Interviewer: The target is a STAS/SEC14 domain-containing protein from Gemmatimonadota.

Target sequence: MPLAETPPRVRFIEHAGARILLIDLSHLQNEADILEQIERVRELVARQPPASVRTLSNVTGARYSPPVMDALKKLTVHNKPYVTAAAVVGMAGVHKVLFRAVLLFSRRVMESFDDLEPAKEWLAKQS

Starting minibinder: PETEEEKIDKMLKIAMKLMKIMMKIAKAAKARNGGKNSEELEELIEELKKSPAGLKFVLLAGML

A model of the two together, with the target as the first chain:
Amino acid sequence: MPLAETPPRVRFIEHAGARILLIDLSHLQNEADILEQIERVRELVARQPPASVRTLSNVTGARYSPPVMDALKKLTVHNKPYVTAAAVVGMAGVHKVLFRAVLLFSRRVMESFDDLEPAKEWLAKQS
Amino acid sequence: PETEEEKIDKMLKIAMKLMKIMMKIAKAAKARNGGKNSEELEELIEELKKSPAGLKFVLLAGML
Repeated sequence: MPLAETPPRVRFIEHAGARILLIDLSHLQNEADILEQIERVRELVARQPPASVRTLSNVTGARYSPPVMDALKKLTVHNKPYVTAAAVVGMAGVHKVLFRAVLLFSRRVMESFDDLEPAKEWLAKQS
Repeated sequence: PETEEEKIDKMLKIAMKLMKIMMKIAKAAKARNGGKNSEELEELIEELKKSPAGLKFVLLAGML
């Protein structure tokens, strides 16, 4: 455990032999801080081989504003050639039902979870 | 040919339509229950009222 510093919010982690890009936006309330993390994701993903990235996004308690939504959409477009599977944590209950219905219209391999550990387990099985 | 942004916008539009339908169902269910489970249905309705931006946010985040 770092004595004086926390780990970066956007970083690769390892779980069960799989490399996962953690995108931790949890509890961020400052729009500029969220946008900074989104830019860090864009930069890191751009350095990866195509079809090599599994993402885990934690949006628990994060602020969502029009600039953040716009930046996320641009990031989603940017990431498409790199990401093979995406998991998200921090979704409200009613959103989970609607999320699953919307998945019927997407070719993306993506899923929502209540907690980080099941999401990591699911991502480790994707390839 | 459809761009990736256009595909995403279509998914977001579908999500908003589904949310509106769910809201109508919840309101109709509340009206028919005559007070039973009214608190639970009111909480669902309030959650749905607050949800359009949140649903877009989590859908976009789930596609990262």

Designer: All structures and effects on binding here are computed, with none tested experimentally.

Interviewer: The first design swaps D9Y and F57H into the binder. What do the original residues touch?

Designer: D9 forms a salt bridge with the target's K73, and F57, in helix 3, packs against its V59, A62, Y64, M69 and L72. The design is far inferior by the score, with no reliable pose. Losing a charge pair and putting a polar ring in a greasy pocket could both hurt. The start remains the template, the best design so far.

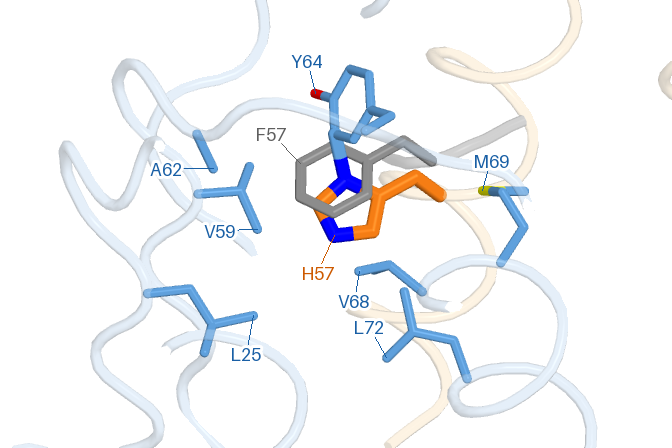
F57H near target V59, Y64, M69 and L72, with the old side chain gray, the new orange and the target blue. The close-ups each come from a single predicted structure, whose polar contacts are dashed; the discussion ignores those that don't recur across predictions.

Interviewer: What about E5I with F57I?

Designer: E5, in helix 1, also pairs with target K73, while F57 fills that pocket. This one is inferior. I5 touches K73 and V77 without a salt bridge, and I57 reaches only Y64, probably too short to replace the ring.

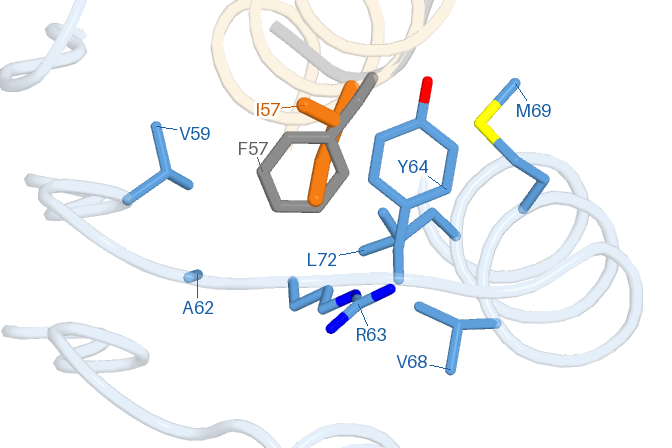
F57I beside target Y64, M69 and L72.

Interviewer: And E4S, E47R and A53I?

Designer: On the target, E4 touches V77 and K80 and pairs with R108, E47 rests on V94, and A53 meets Y64. The score falls. I53 keeps Y64, but S4 retains only V77 and R47 hardly reaches V94, so the lost charge pair and packing may be responsible.

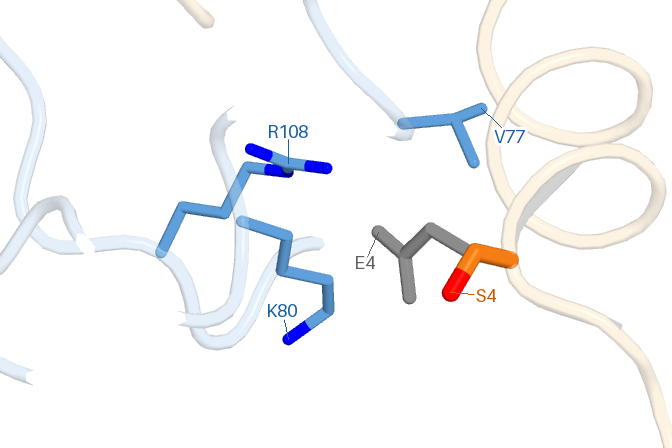
E4S with target V77, K80 and R108.

Interviewer: How does F57M fare with A61L?

Designer: F57 occupies its pocket, and A61's backbone hydrogen-bonds to target S57. The pair is inferior. L61 gains packing on the target's L25, S57, V59 and L72, but M57 holds only Y64 and M69. Leucine apparently cannot compensate for the missing ring.

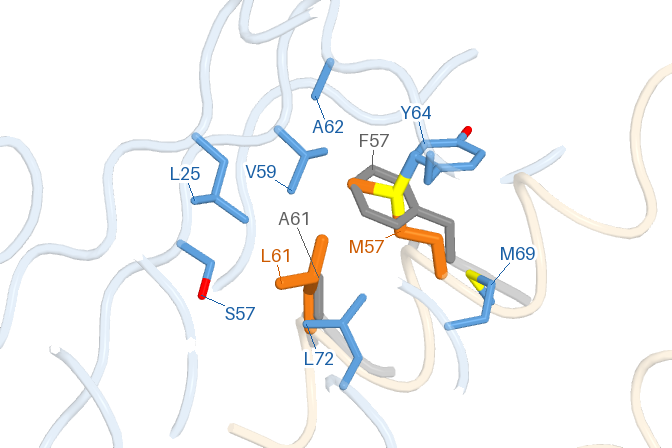
F57M and A61L near target S57, V59, Y64 and L72.

Interviewer: Suppose M19A, L60E and A61Y come together?

Designer: M19 touches target L98, L60 lies against M69, L72 and K73, and A61 bonds to S57. The result is far inferior, with no dependable pose. Burying glutamate or crowding in tyrosine could explain it.

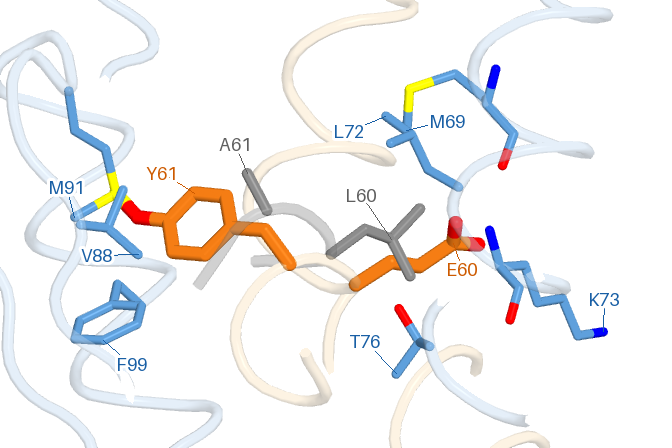
A61Y and L60E near target M69, L72 and F99.

Interviewer: What if A61L accompanies L55M?

Designer: L55 packs on target H95 and L98, and A61 has its backbone bond. By the score, this is inferior. M55 adds F99 and L61 reaches V59 and L72, yet the S57 bond disappears and binder L60 loses M69. Both A61L designs share those losses, suggesting that bulk displaces helix 3.

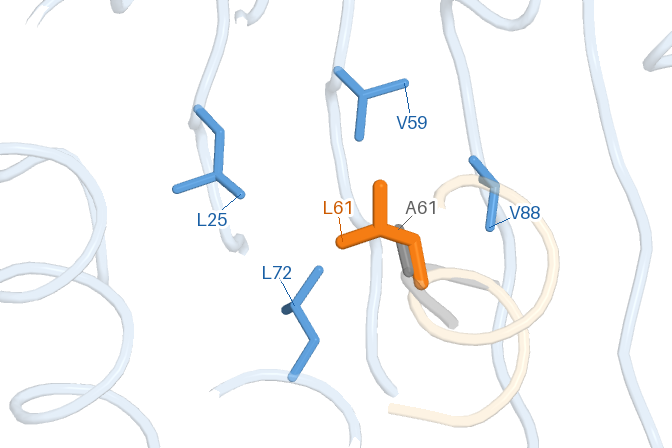
A61L beside target V59 and L72.

Interviewer: Then F57Y and V58R?

Designer: Next to F57's pocket, V58 touches target M91 and H95. The score is essentially unchanged, so the template stays. Y57 preserves most pocket contacts, and R58 keeps M91 while hydrogen-bonding to G90's backbone. A large aromatic ring seems to suit position 57.

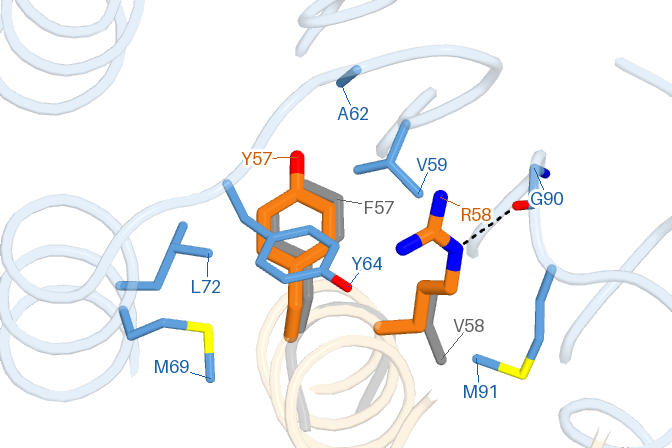
F57Y and V58R with target Y64, G90 and M91.

Interviewer: Consider E5W, L48F and V58L.

Designer: E5 pairs with target K73, L48 in helix 2 touches V94, and V58 meets M91 and H95. This design is far inferior and has no trustworthy pose. Added bulk or the missing charge may matter, but no swap can be singled out.

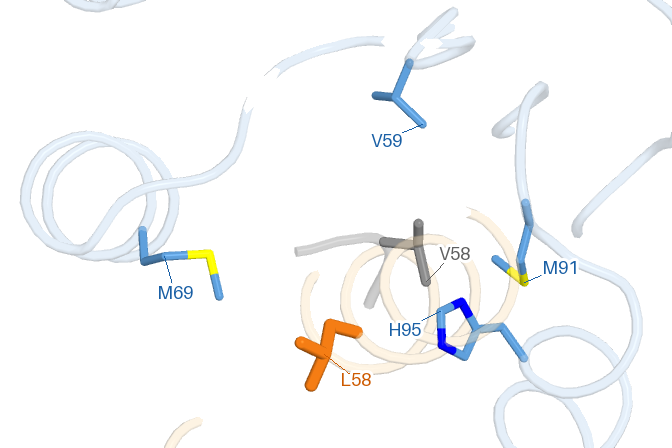
V58L laid onto the template's pose, near target M91 and H95.

Interviewer: What happens with E4H, M11R and E47F?

Designer: E4 pairs with target R108, M11 packs against V102 and S106, and E47 touches V94. The score drops steeply, and the pose is uncertain. Plausibly, removing an acid and adding arginine is unfavorable near R108.

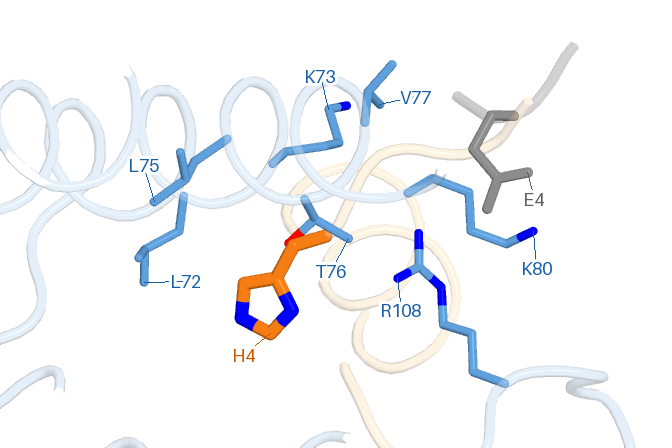
E4H laid onto the template's pose, near target K80 and R108.

Interviewer: And E4K with L64F?

Designer: E4 sits by target K80 and R108. The terminal L64 tucks against I23, L72 and L75, its backbone bonding to N79. The combination is far inferior, with no convincing pose. Lysine may repel its positive neighbors, and phenylalanine may overfill the recess.

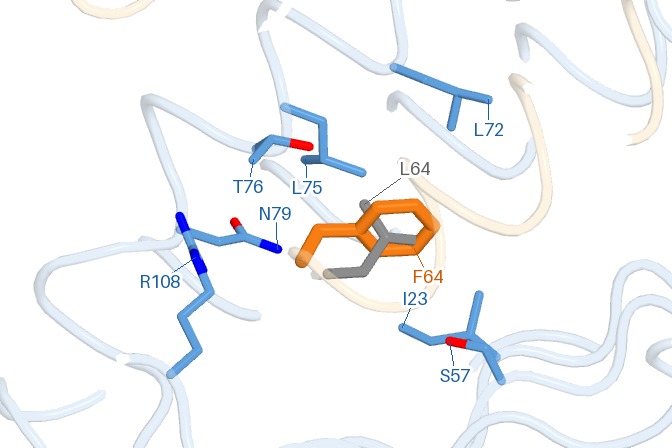
L64F among target I23, L72, L75 and N79.

Interviewer: How about M11L and M19R in helix 1?

Designer: M11 contacts target V102 and S106, and M19 contacts L98. This design is superior by the score and becomes the template. L11 adds F105, binder L18 gains A101, and R19 only grazes L98. Leucine may fit this hydrophobic face more snugly, though the swaps' contributions are inseparable.

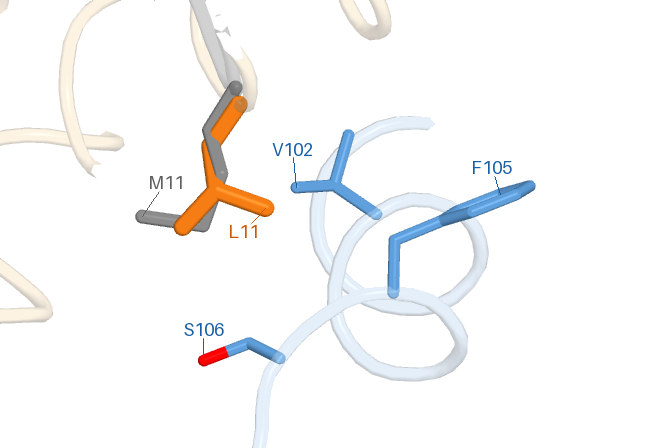
M11L against target V102, F105 and S106.

Interviewer: Now V58L with G62A?

Designer: V58 packs on target M91 and H95, while G62 scarcely reaches A86, V88, F99 and M110. The pair proves superior, and both swaps join the template. L58 keeps valine's partners, A62 packs against V88 and F99, and binder A61 gains V59. Alanine's methyl probably fills a gap and steadies the helix. V58L's earlier failure may therefore reflect its companions.

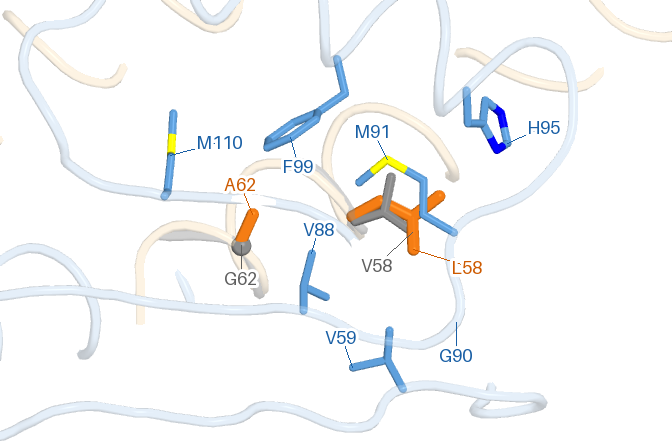
V58L and G62A near target V88, M91, H95 and F99.

Interviewer: What do E40K and G54S do?

Designer: E40 has no lasting target contact, and G54, in the loop before helix 3, makes a backbone bond to target Y64. The design scores about level, leaving the template unchanged. K40 stays clear, while S54 adds packing on Y64 and a hydrogen bond to H95, without evident benefit.

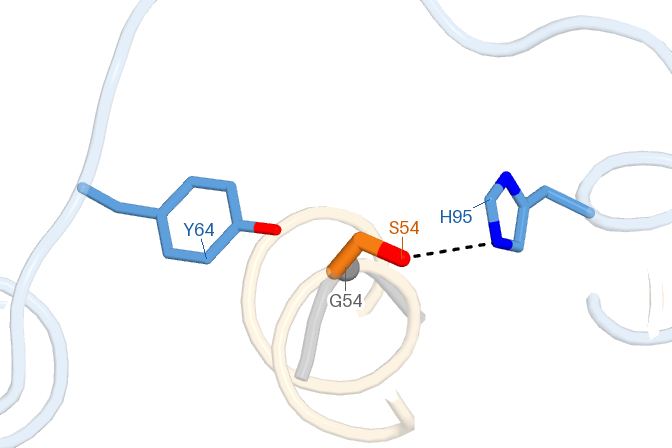
G54S between target Y64 and H95.

Interviewer: And L18T, N37E and S51A?

Designer: L18 touches target A101, N37 has no stable partner, and S51 packs on H95. The trio is superior and makes the new template. T18 reaches L98 and A101, E37 stays off the interface, and the backbones of A51 and A53 bond to H95. The loop may sit better, although helix 1 and helix 2 lose some packing.

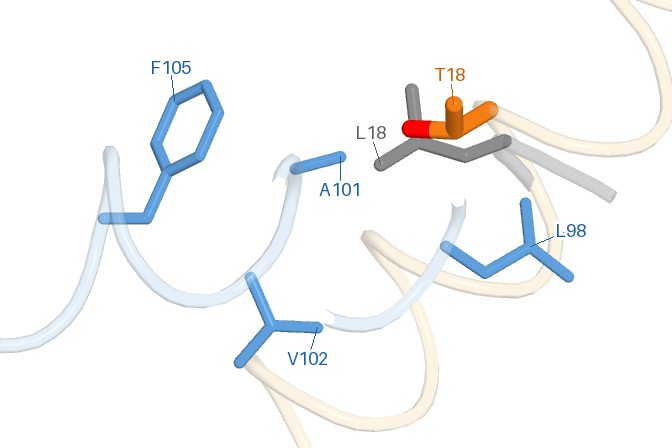
L18T beside target L98 and A101.

Interviewer: What of G54S on this template, with K20R?

Designer: G54 now only brushes target Y64 and H95, and K20 makes no steady contact. The outcome is inferior. R20 remains unengaged, and S54 bonds to H95, but the A51 and A53 backbone bonds vanish. Serine may compete with this template's loop for the histidine.

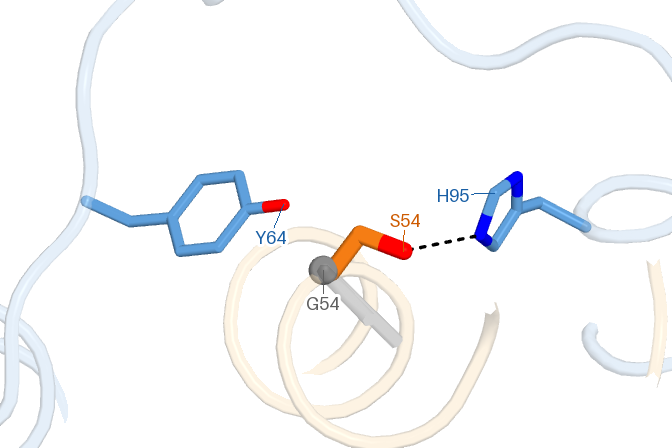
G54S with target Y64 and H95.

Interviewer: How do A15G and M16Q compare?

Designer: A15 lightly touches target L98 and V102, and M16 has no regular target partner. They are far inferior by the score. Their own contacts stay the same, but both backbone bonds to H95 go. Glycine may loosen helix 1, or glutamine weaken the binder's internal packing.

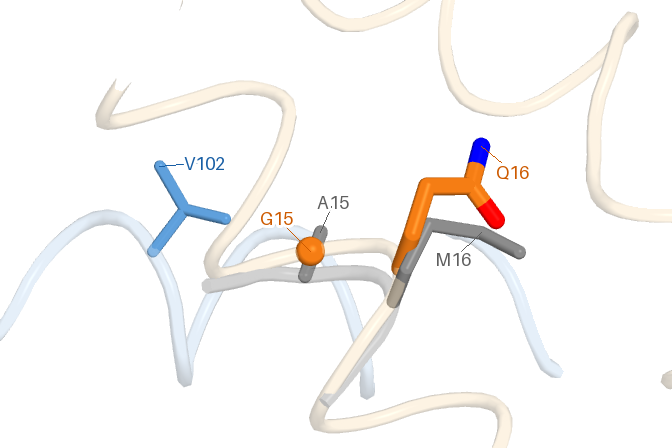
A15G and M16Q near target V102.

Interviewer: What about A53G, G54S and K56E?

Designer: A53's backbone bonds to target H95, G54 skims Y64 and H95, and K56 lies on M69. This is inferior. S54 bonds to Y64 and H95, and E56 keeps M69, but positions 51 and 53 lose their H95 bonds and binder E5 loses its K73 salt bridge. Those losses probably outweigh the gains.

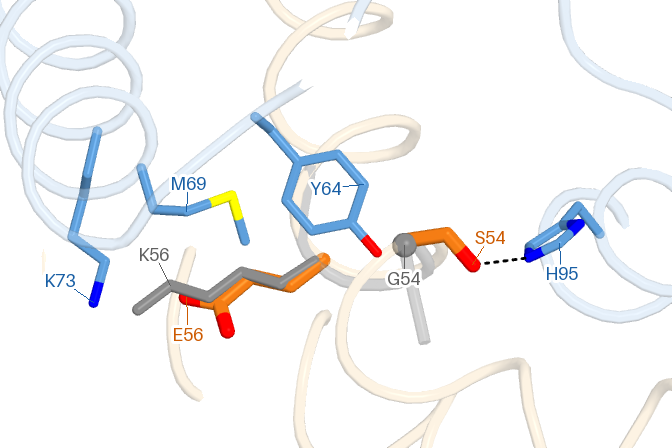
G54S and K56E near target Y64, M69, K73 and H95.

Interviewer: And K56E with N33A?

Designer: K56 rests on target M69, and N33 lies in a loop without steady target contact. The design comes out far inferior. A33 gains nothing and E56 retains M69, but E5's salt bridge again breaks. Glutamate may disturb the charges around K73, though the contacts don't explain so large a drop.

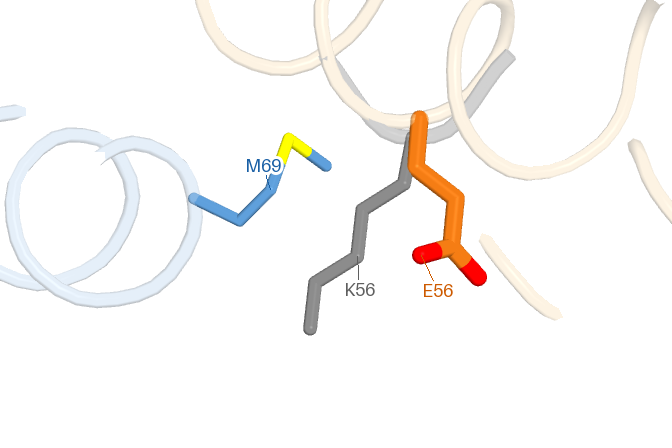
K56E beside target M69.

Interviewer: Which design is best overall?

Designer: The template carrying M11L, L18T, M19R, N37E, S51A, V58L and G62A. It is far superior to the start by the score, with a confidently predicted interface.

Final sequence: PETEEEKIDKLLKIAMKTRKIMMKIAKAAKARNGGKESEELEELIEELKKAPAGLKFLLLAAML

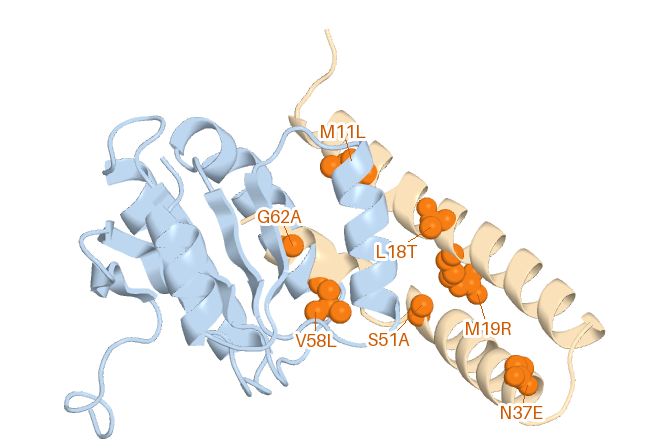
The final complex, target pale blue and binder pale orange, with changed side chains as orange spheres.

Interviewer: What does this target want from a binder?

Designer: The predictions favor a largely hydrophobic helix 3 and tail: an aromatic at 57 against target Y64, M69 and L72, leucines at 55, 58, 59, 60 and 64, methionine at 63, and small alanines at 61 and 62. In helix 1, they favor leucine at 11 against target V102 and F105, with acids at 4, 5 and 9 facing R108 and K73. Backbone bonds from 51 and 53 to target H95 look worth preserving.

Since the swaps come in groups, the warnings are tentative: avoid losing those acids or the large ring at 57, enlarging 61, adding glutamate at 56 or 60, or putting glycine at 15.